Q: The target is a DUF2845 domain-containing protein from Marinobacterium lutimaris, possibly one domain of it: MKKALSAAIIAASLLAATQAHALRIDKPGGGSVLIDAGDSITKVRNTLGRPTAWDTAKVCKSPTRSSCRGDKAWGTRYQYQANGRTYIIDEYDGIVTQVEVLR
The binder is a nanobody, numbered sequentially along its chain: QVQLVESGGGLVQAGGSLRLSCAASGSIREIIIMGWYRQAPGKQRELVAAIINSGGTDYADSVKGRFTISRDNAKNTVYLQMNSLKPGDTAVYYCNLKAETPGGIEHYWGQGTQVTVSS

Folding the sequences together gives this model.
Amino acid sequence: MKKALSAAIIAASLLAATQAHALRIDKPGGGSVLIDAGDSITKVRNTLGRPTAWDTAKVCKSPTRSSCRGDKAWGTRYQYQANGRTYIIDEYDGIVTQVEVLR
Amino acid sequence: QVQLVESGGGLVQAGGSLRLSCAASGSIREIIIMGWYRQAPGKQRELVAAIINSGGTDYADSVKGRFTISRDNAKNTVYLQMNSLKPGDTAVYYCNLKAETPGGIEHYWGQGTQVTVSS
Repeated sequence: MKKALSAAIIAASLLAATQAHALRIDKPGGGSVLIDAGDSITKVRNTLGRPTAWDTAKVCKSPTRSSCRGDKAWGTRYQYQANGRTYIIDEYDGIVTQVEVLR
Repeated sequence: QVQLVESGGGLVQAGGSLRLSCAASGSIREIIIMGWYRQAPGKQRELVAAIINSGGTDYADSVKGRFTISRDNAKNTVYLQMNSLKPGDTAVYYCNLKAETPGGIEHYWGQGTQVTVSS
């Protein structure tokens, strides 16, 4: 299912750019998985399932744990809801390049 | 359950032109990004061009001004018009599709088509 990302999702990503960090995702039944820049988007899907929304966006081409200081290109921005939090995950060419948590 | 079929490759003299096509079929809810990659022997695969639904594009620096990516949304087909070909463009060209399917969002690859540019 495609949903156009709302202006809030796009704006939240711009406003929350300073919050890029590795994420620990708790699994039902115990244990946890770390999602970080550099991970395969397949790992994100296997850990979190389907995103609640996605859209194309100019995303960082290279993994970074901070604001993007390099080139940007057309990739995909995903919104995930888990553990009472909203995550924004940017992906370029199958690789996670940024991970942000929205408050 | 997505299949990509590339066509249009071949042998061409330097300075010539080729047009690659890639048709996508299968259980596709939405195409997110379509693109072309290439890989020469002994080199890493590199992005050549990509296009999104709204028409936004990216190109490798080495092909800007010479190659044009386009798409036909009704046919789920992406094209690469390659002009002013150089021997350095010799590679296997792969179609790539990022698409939403019932099973999720995935990347899909074509079989590759050889482009050989003779001097």
Where do the two meet?

A: On the target, the site combines strand residues such as Trp54, Thr56, Lys58, Trp74 and Glu91 with nearby loop and helix residues, including Lys2, Arg45, Arg50 and Asp93. It offers exposed tryptophan surface ringed by charges of both signs. The starting nanobody uses all three CDRs: Glu30 and Ile32 in CDR1 reach Trp54, Ile52 and Asp58 in CDR2 cover Trp74, and Lys98, Glu100 and Ile105 in CDR3 span Thr76, Glu91 and Trp54. Everything here, structures and outcomes alike, is a plausible but untested prediction from a structural model. Each mutation is judged against the current lead, which at first is the starting design.

Q: Begin in CDR1. What does R29I do?

A: It is predicted to be harmless, with no real change, so the lead stays put. The binder's Arg29 sits near the target's Arg50, two positive charges close together. Ile29 removes that clash but only grazes Met1. Perhaps the relief is small and the new side chain finds little to hold.

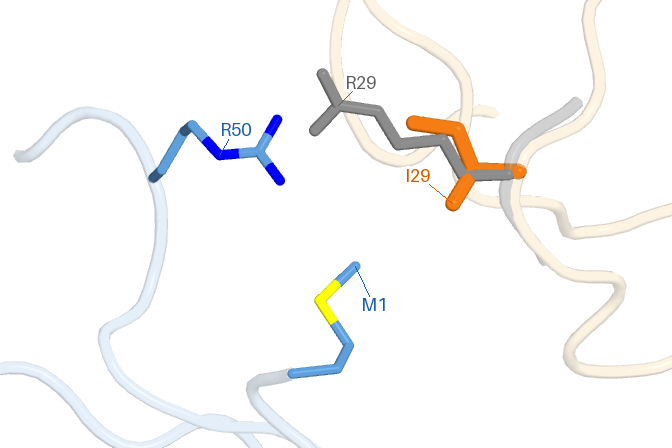
R29I in close-up, with the old side chain gray, the new one orange, and target residues Met1 and Arg50 blue. These views use one predicted model apiece and draw its polar contacts as dashes; a bond that most other predictions lack is treated as absent in the text.

Q: And G56L, in CDR2?

A: This design ranks far lower and is dropped. Gly56 has only slight contact with the target's Trp74, so little is lost there. With Leu56 the model gives no dependable placement, and the contacts cannot explain the fall. A bulky side chain may simply lack room here.

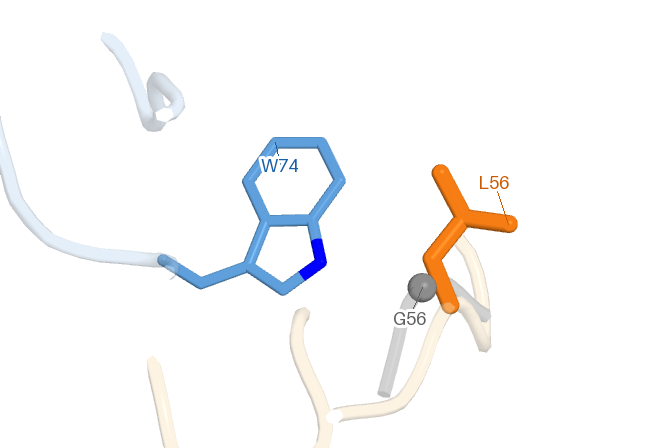
G56L in close-up, with target residue Trp74.

Q: Back in CDR1, what about E30Q?

A: Predicted binding is about the same, and the starting design remains the current lead. Glu30 lies against Trp54 and forms a salt bridge with Lys2 of the target. Gln30 loses the charge pairing but keeps the Trp54 contact, which may be why little changes.

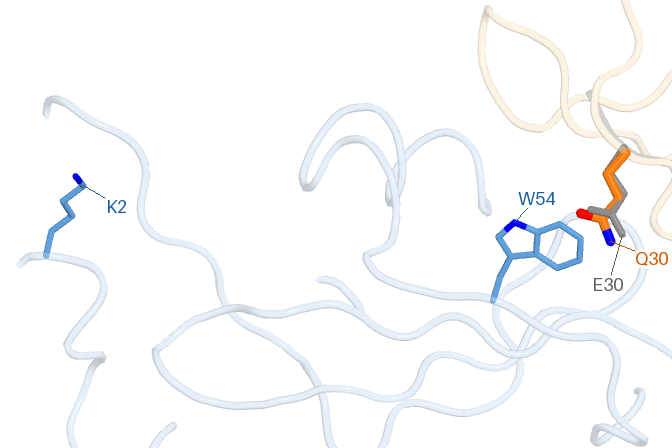
E30Q in close-up, with target residues Lys2 and Trp54.

Q: What happens with D58L, in CDR2?

A: It is predicted to be very harmful, and the lead is unchanged. Asp58 pairs with the target's Lys58, hydrogen-bonds to the backbone of Trp74, and rests against Ala73 and Trp74. Leu58 leaves the model without a trustworthy pose. A likely reason is that leucine has no charge to offer Lys58.

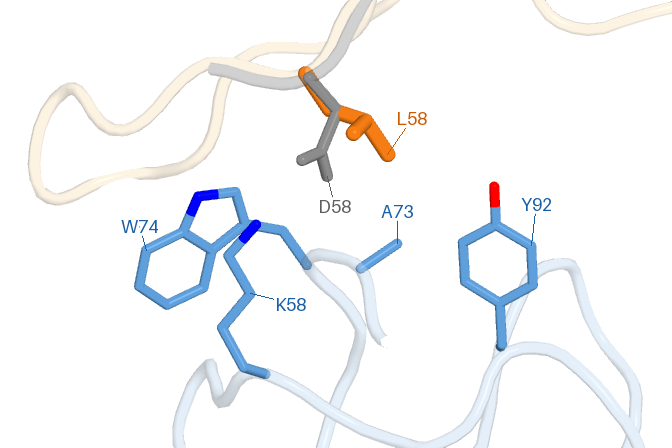
D58L in close-up, the variant laid onto the earlier design's pose, with target residues Lys58, Ala73, Trp74 and Tyr92.

Q: Now a double mutation, G56T/I105L, across CDR2 and CDR3?

A: The modelled interaction gets much weaker, so neither mutation is kept. Gly56 makes only light contact with Trp74, while Ile105 packs against Trp54 and its backbone hydrogen-bonds to Arg45. No reliable interface is predicted for the pair, and the result cannot say which change does the damage.

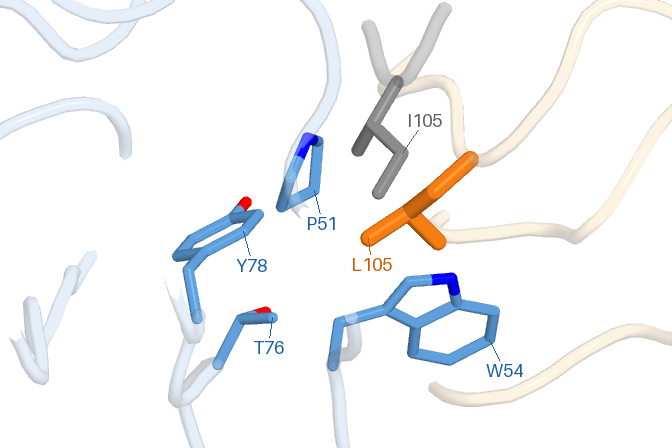
I105L in close-up, with target residues Pro51, Trp54, Thr76 and Tyr78.

Q: How does I52L fare, in CDR2?

A: Far worse than the current lead, which stands. Ile52 nestles against the target's Thr56 and Trp74; Leu52 yields no pose worth reading. Both side chains are greasy and equal in size, so the difference may lie in shape, since isoleucine branches closer to the backbone.

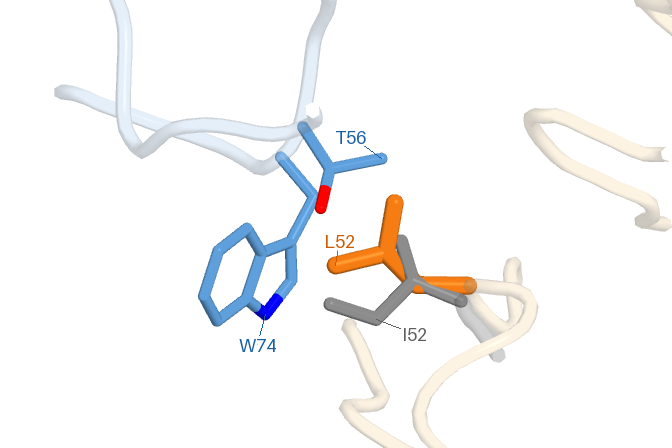
I52L in close-up, the variant laid onto the earlier design's pose, with target residues Thr56 and Trp74.

Q: I33V, in CDR1, looks gentler. Is it?

A: Not according to the model: this design ranks far lower and is set aside. Ile33 packs against the target's Gly75, and with Val33 the predicted placement becomes unreliable. Valine is slightly smaller, which could loosen the packing, but so large a drop is more than the listed contact explains.

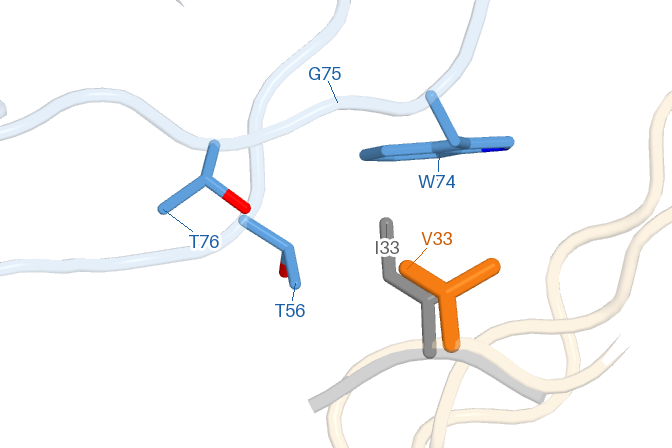
I33V in close-up, with target residues Thr56, Trp74, Gly75 and Thr76.

Q: What about E100N, in CDR3?

A: It makes no predicted difference, and the starting design is still the lead. Glu100 hydrogen-bonds to the backbone of the target's Met1 and packs on Trp54. Asn100 gives up the first contact and retains the second, which suggests the Trp54 contact counts for more.

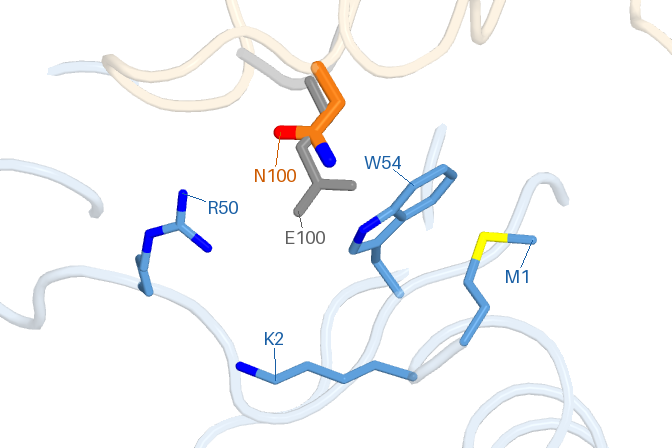
E100N in close-up, with target residues Met1, Lys2, Arg50 and Trp54.

Q: E30R reverses a charge in CDR1. With what result?

A: Predicted binding is weaker, and the lead holds. Glu30's salt bridge with Lys2 disappears; Arg30 still packs on Trp54 and pairs with Asp55 instead. The new pairing evidently doesn't make up the difference, possibly because a positive side chain is unwelcome near Lys2.

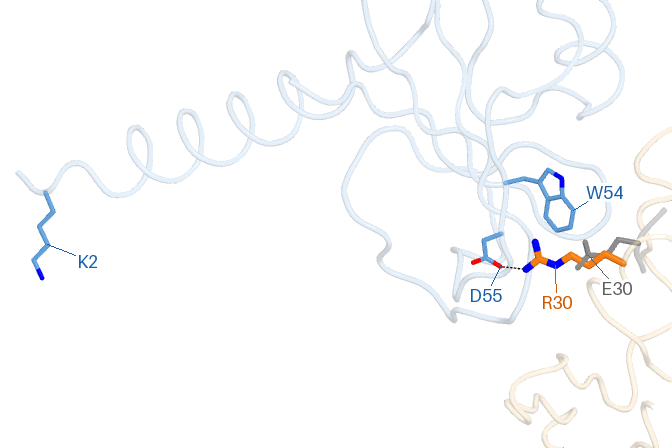
E30R in close-up, with target residues Lys2, Trp54 and Asp55.

Q: Then I33N/I52L, joining CDR1 and CDR2?

A: This pair is predicted to diminish binding severely, so it is not carried forward. Ile33 covers Gly75 and Ile52 covers Thr56 and Trp74, but the model finds no convincing pose for the double variant. I52L alone already falls just as clearly, so Asn33's own effect stays unknown.

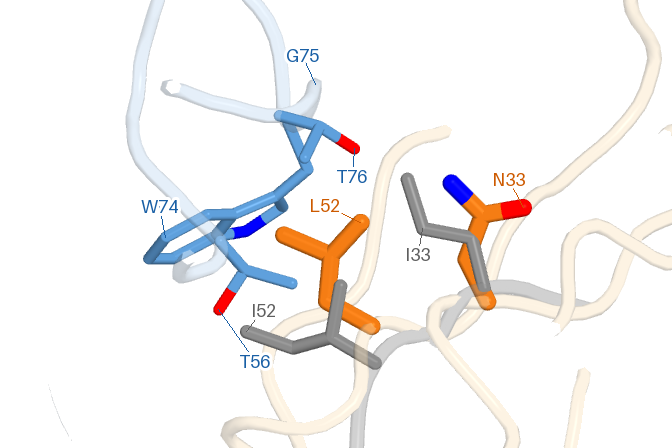
I33N/I52L in close-up, the variant laid onto the earlier design's pose, with target residues Thr56, Trp74, Gly75 and Thr76.

Q: K98P, in CDR3?

A: A large predicted loss; the current lead is untouched. Lys98 hydrogen-bonds to the target's Thr76 and forms a salt bridge with Glu91. Proline's side chain can do neither, a probable reason for the fall, though the model offers no firm pose to confirm it.

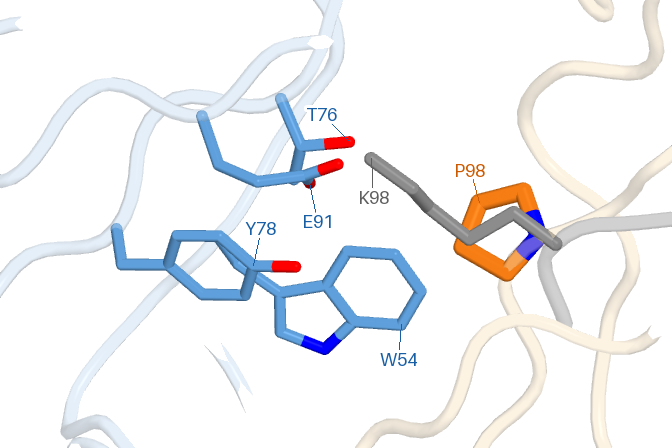
K98P in close-up, with target residues Trp54, Thr76, Tyr78 and Glu91.

Q: Does I105V, also in CDR3, do any better?

A: No, it ranks lower than the current lead, though not drastically. Val105 keeps the backbone hydrogen bond to the target's Arg45 but loses the packing on Trp54. The binder's His107 newly packs on Gly94, without making good the loss. The smaller side chain probably fills the space by Trp54 less well.

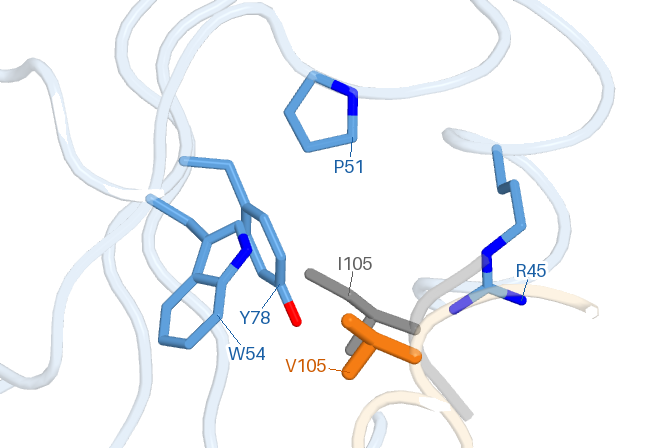
I105V in close-up, with target residues Arg45, Pro51, Trp54 and Tyr78.

Q: And E100S, at a position already seen?

A: It is predicted to be harmful, and the lead remains as it was. Glu100's hydrogen bond to the Met1 backbone goes, and Ser100 has only a faint contact with Trp54. Asn100 keeps its packing there and costs nothing, so serine's small size is a reasonable suspect.

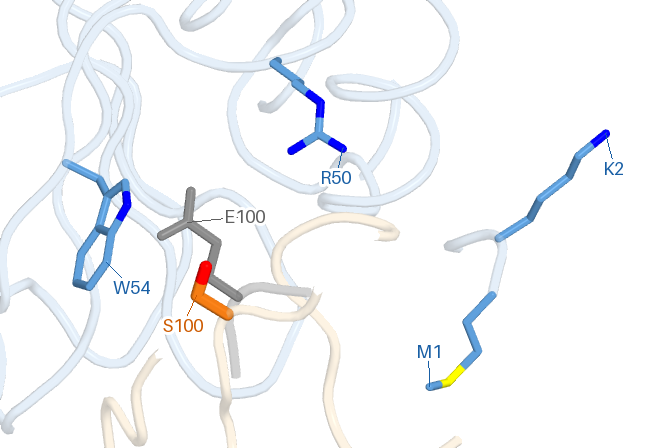
E100S in close-up, with target residues Met1, Lys2, Arg50 and Trp54.

Q: With tryptophan nearby, how does the aromatic D58F do?

A: It ranks far lower, and Asp58 stays in the lead. The ties to Lys58 and the Trp74 backbone are what Asp58 brings, and Phe58 leaves no pose to rely on. Like leucine, phenylalanine carries no charge to meet Lys58, which may matter more than added aromatic surface.

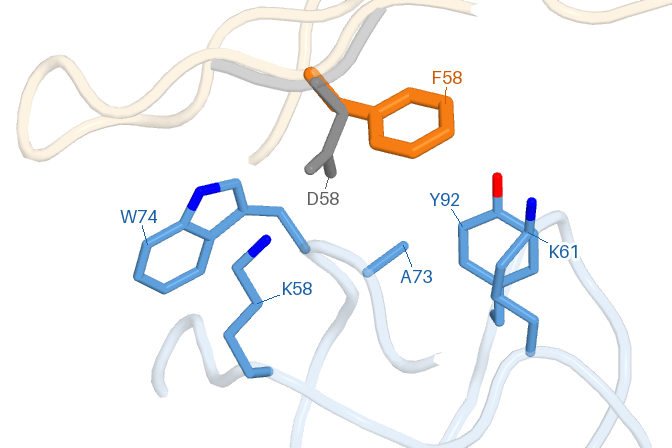
D58F in close-up, the variant laid onto the earlier design's pose, with target residues Lys58, Lys61, Ala73, Trp74 and Tyr92.

Q: What of R29F/I52M, in CDR1 and CDR2?

A: The modelled interaction is much weaker, and both mutations are discarded. Arg29 sits near like-charged Arg50, while Ile52 packs on Thr56 and Trp74. Neither new side chain has a dependable position, so the blame cannot be divided, although Ile52 is already known to be sensitive.

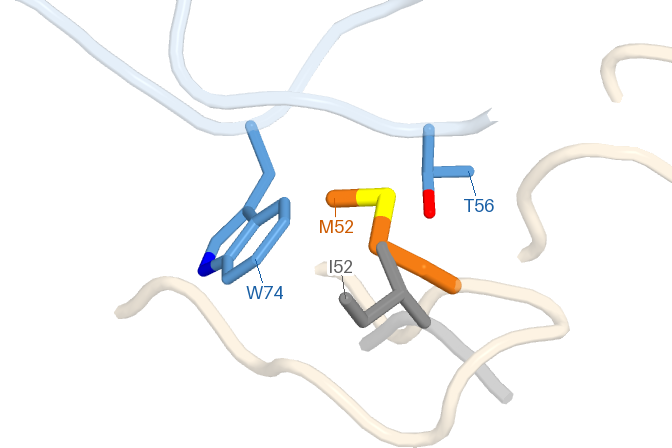
I52M in close-up, with target residues Thr56 and Trp74.

Q: H107F, near the end of CDR3?

A: This design ranks higher and becomes the current lead. His107 has only slight contact with the target's Glu91 and Gly94, whereas Phe107 packs on Ile41 and Gly94. A larger, greasier ring plausibly suits the nonpolar surface of Ile41.

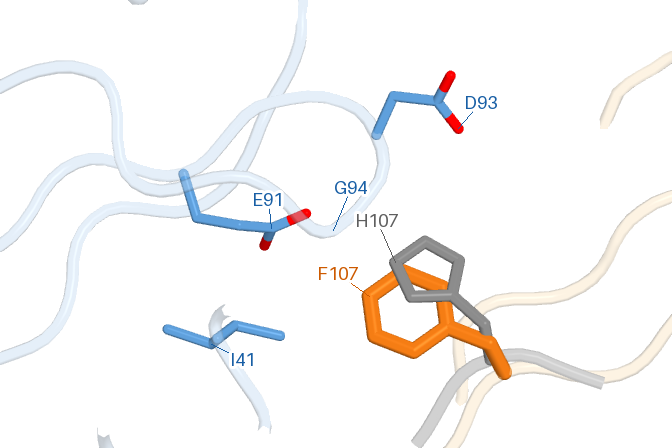
H107F in close-up, with target residues Ile41, Glu91, Asp93 and Gly94.

Q: Keeping Phe107, what does I32L/N96K do, in CDR1 and CDR3?

A: Together they are predicted to boost binding, and this design takes over as the lead. Leu32 packs on Thr56 where Ile32 packed on Trp54. Asn96 has no steady contact with the target, while Lys96 forms a salt bridge with Asp93. That new charge pairing is an attractive explanation, but the mutations are not tested apart.

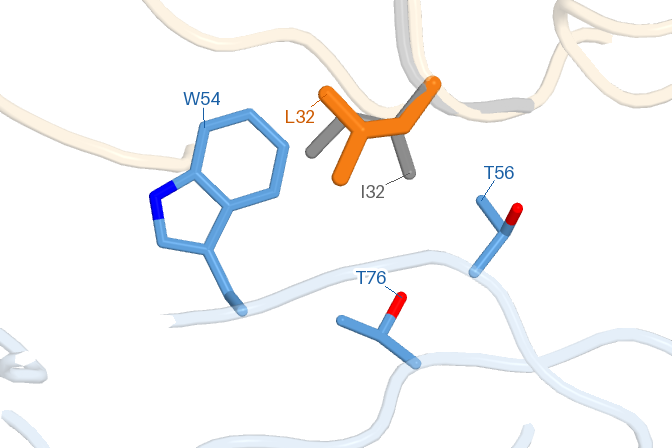
I32L in close-up, with target residues Trp54, Thr56 and Thr76.

Q: On top of those three changes, how about K98H?

A: Predicted binding is stronger again, and His98 joins the lead. Lys98's salt bridge with Glu91 is given up; His98 hydrogen-bonds to Thr76 and Tyr78 and packs on Thr76. Elsewhere, the binder's Ile105 gains packing on Pro51. Histidine can combine polar contact with a flat ring, which may suit this spot.

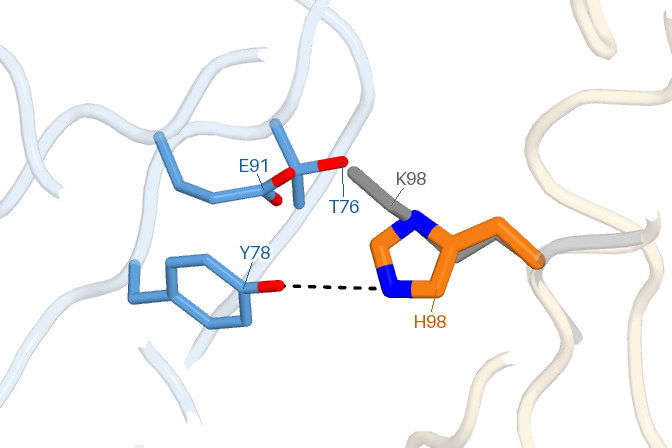
K98H in close-up, the old binder laid onto the new pose, with target residues Thr76, Tyr78 and Glu91.

Q: Which design comes out on top overall?

A: The last one, carrying I32L/N96K/K98H/H107F, which ranks far higher than the starting design: QVQLVESGGGLVQAGGSLRLSCAASGSIREILIMGWYRQAPGKQRELVAAIINSGGTDYADSVKGRFTISRDNAKNTVYLQMNSLKPGDTAVYYCKLHAETPGGIEFYWGQGTQVTVSS
Its modelled interface is confident. Lys96 pairs with Asp93, Phe107 covers Ile41 and Gly94, and Leu32 now packs on Trp54. Glu100 forms a salt bridge with Arg50, and Glu106 forms one with Arg45.

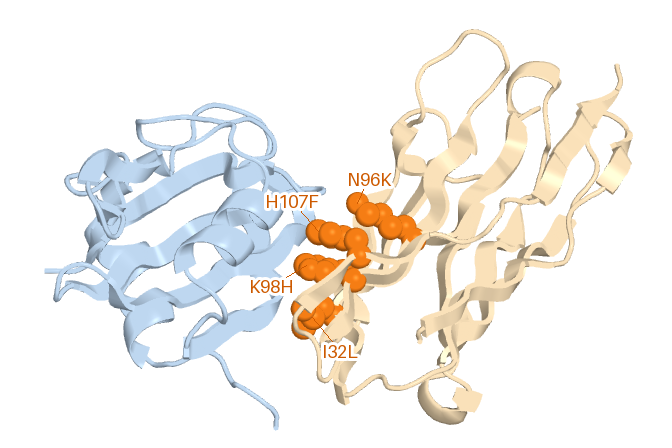
The whole final complex, with the target pale blue, the binder pale orange, and the side chains that differ from the start shown as orange spheres.

Q: So what does this target want from a binder?

A: The predictions favor a greasy, well-shaped core with matched charges around it. At 52, isoleucine against Thr56 and Trp74 is the safe choice: leucine alone fails badly, and methionine fails in a pair. Isoleucine is also favored at 33, where even valine is costly, and at 105, where valine loses the Trp54 packing and leucine is tested only in a failed pair.

Position 58 calls for an acidic side chain facing Lys58; leucine and phenylalanine both do badly. Position 98 wants a side chain that can hydrogen-bond to Thr76, with histidine ahead of lysine and proline to be avoided. At 107, a large aromatic beats histidine by reaching Ile41. A lysine at 96 looks promising opposite Asp93, though its benefit is not separated from that of Leu32.

Some positions are more forgiving. At 30, glutamate and glutamine rank alike, but arginine beside Lys2 is worse. At 100, glutamate or asparagine serves, while serine is too small to keep good contact with Trp54. Arg29 can become isoleucine without predicted harm. Gly56 is best left alone: leucine there is very harmful, and threonine appears only in a failed pair.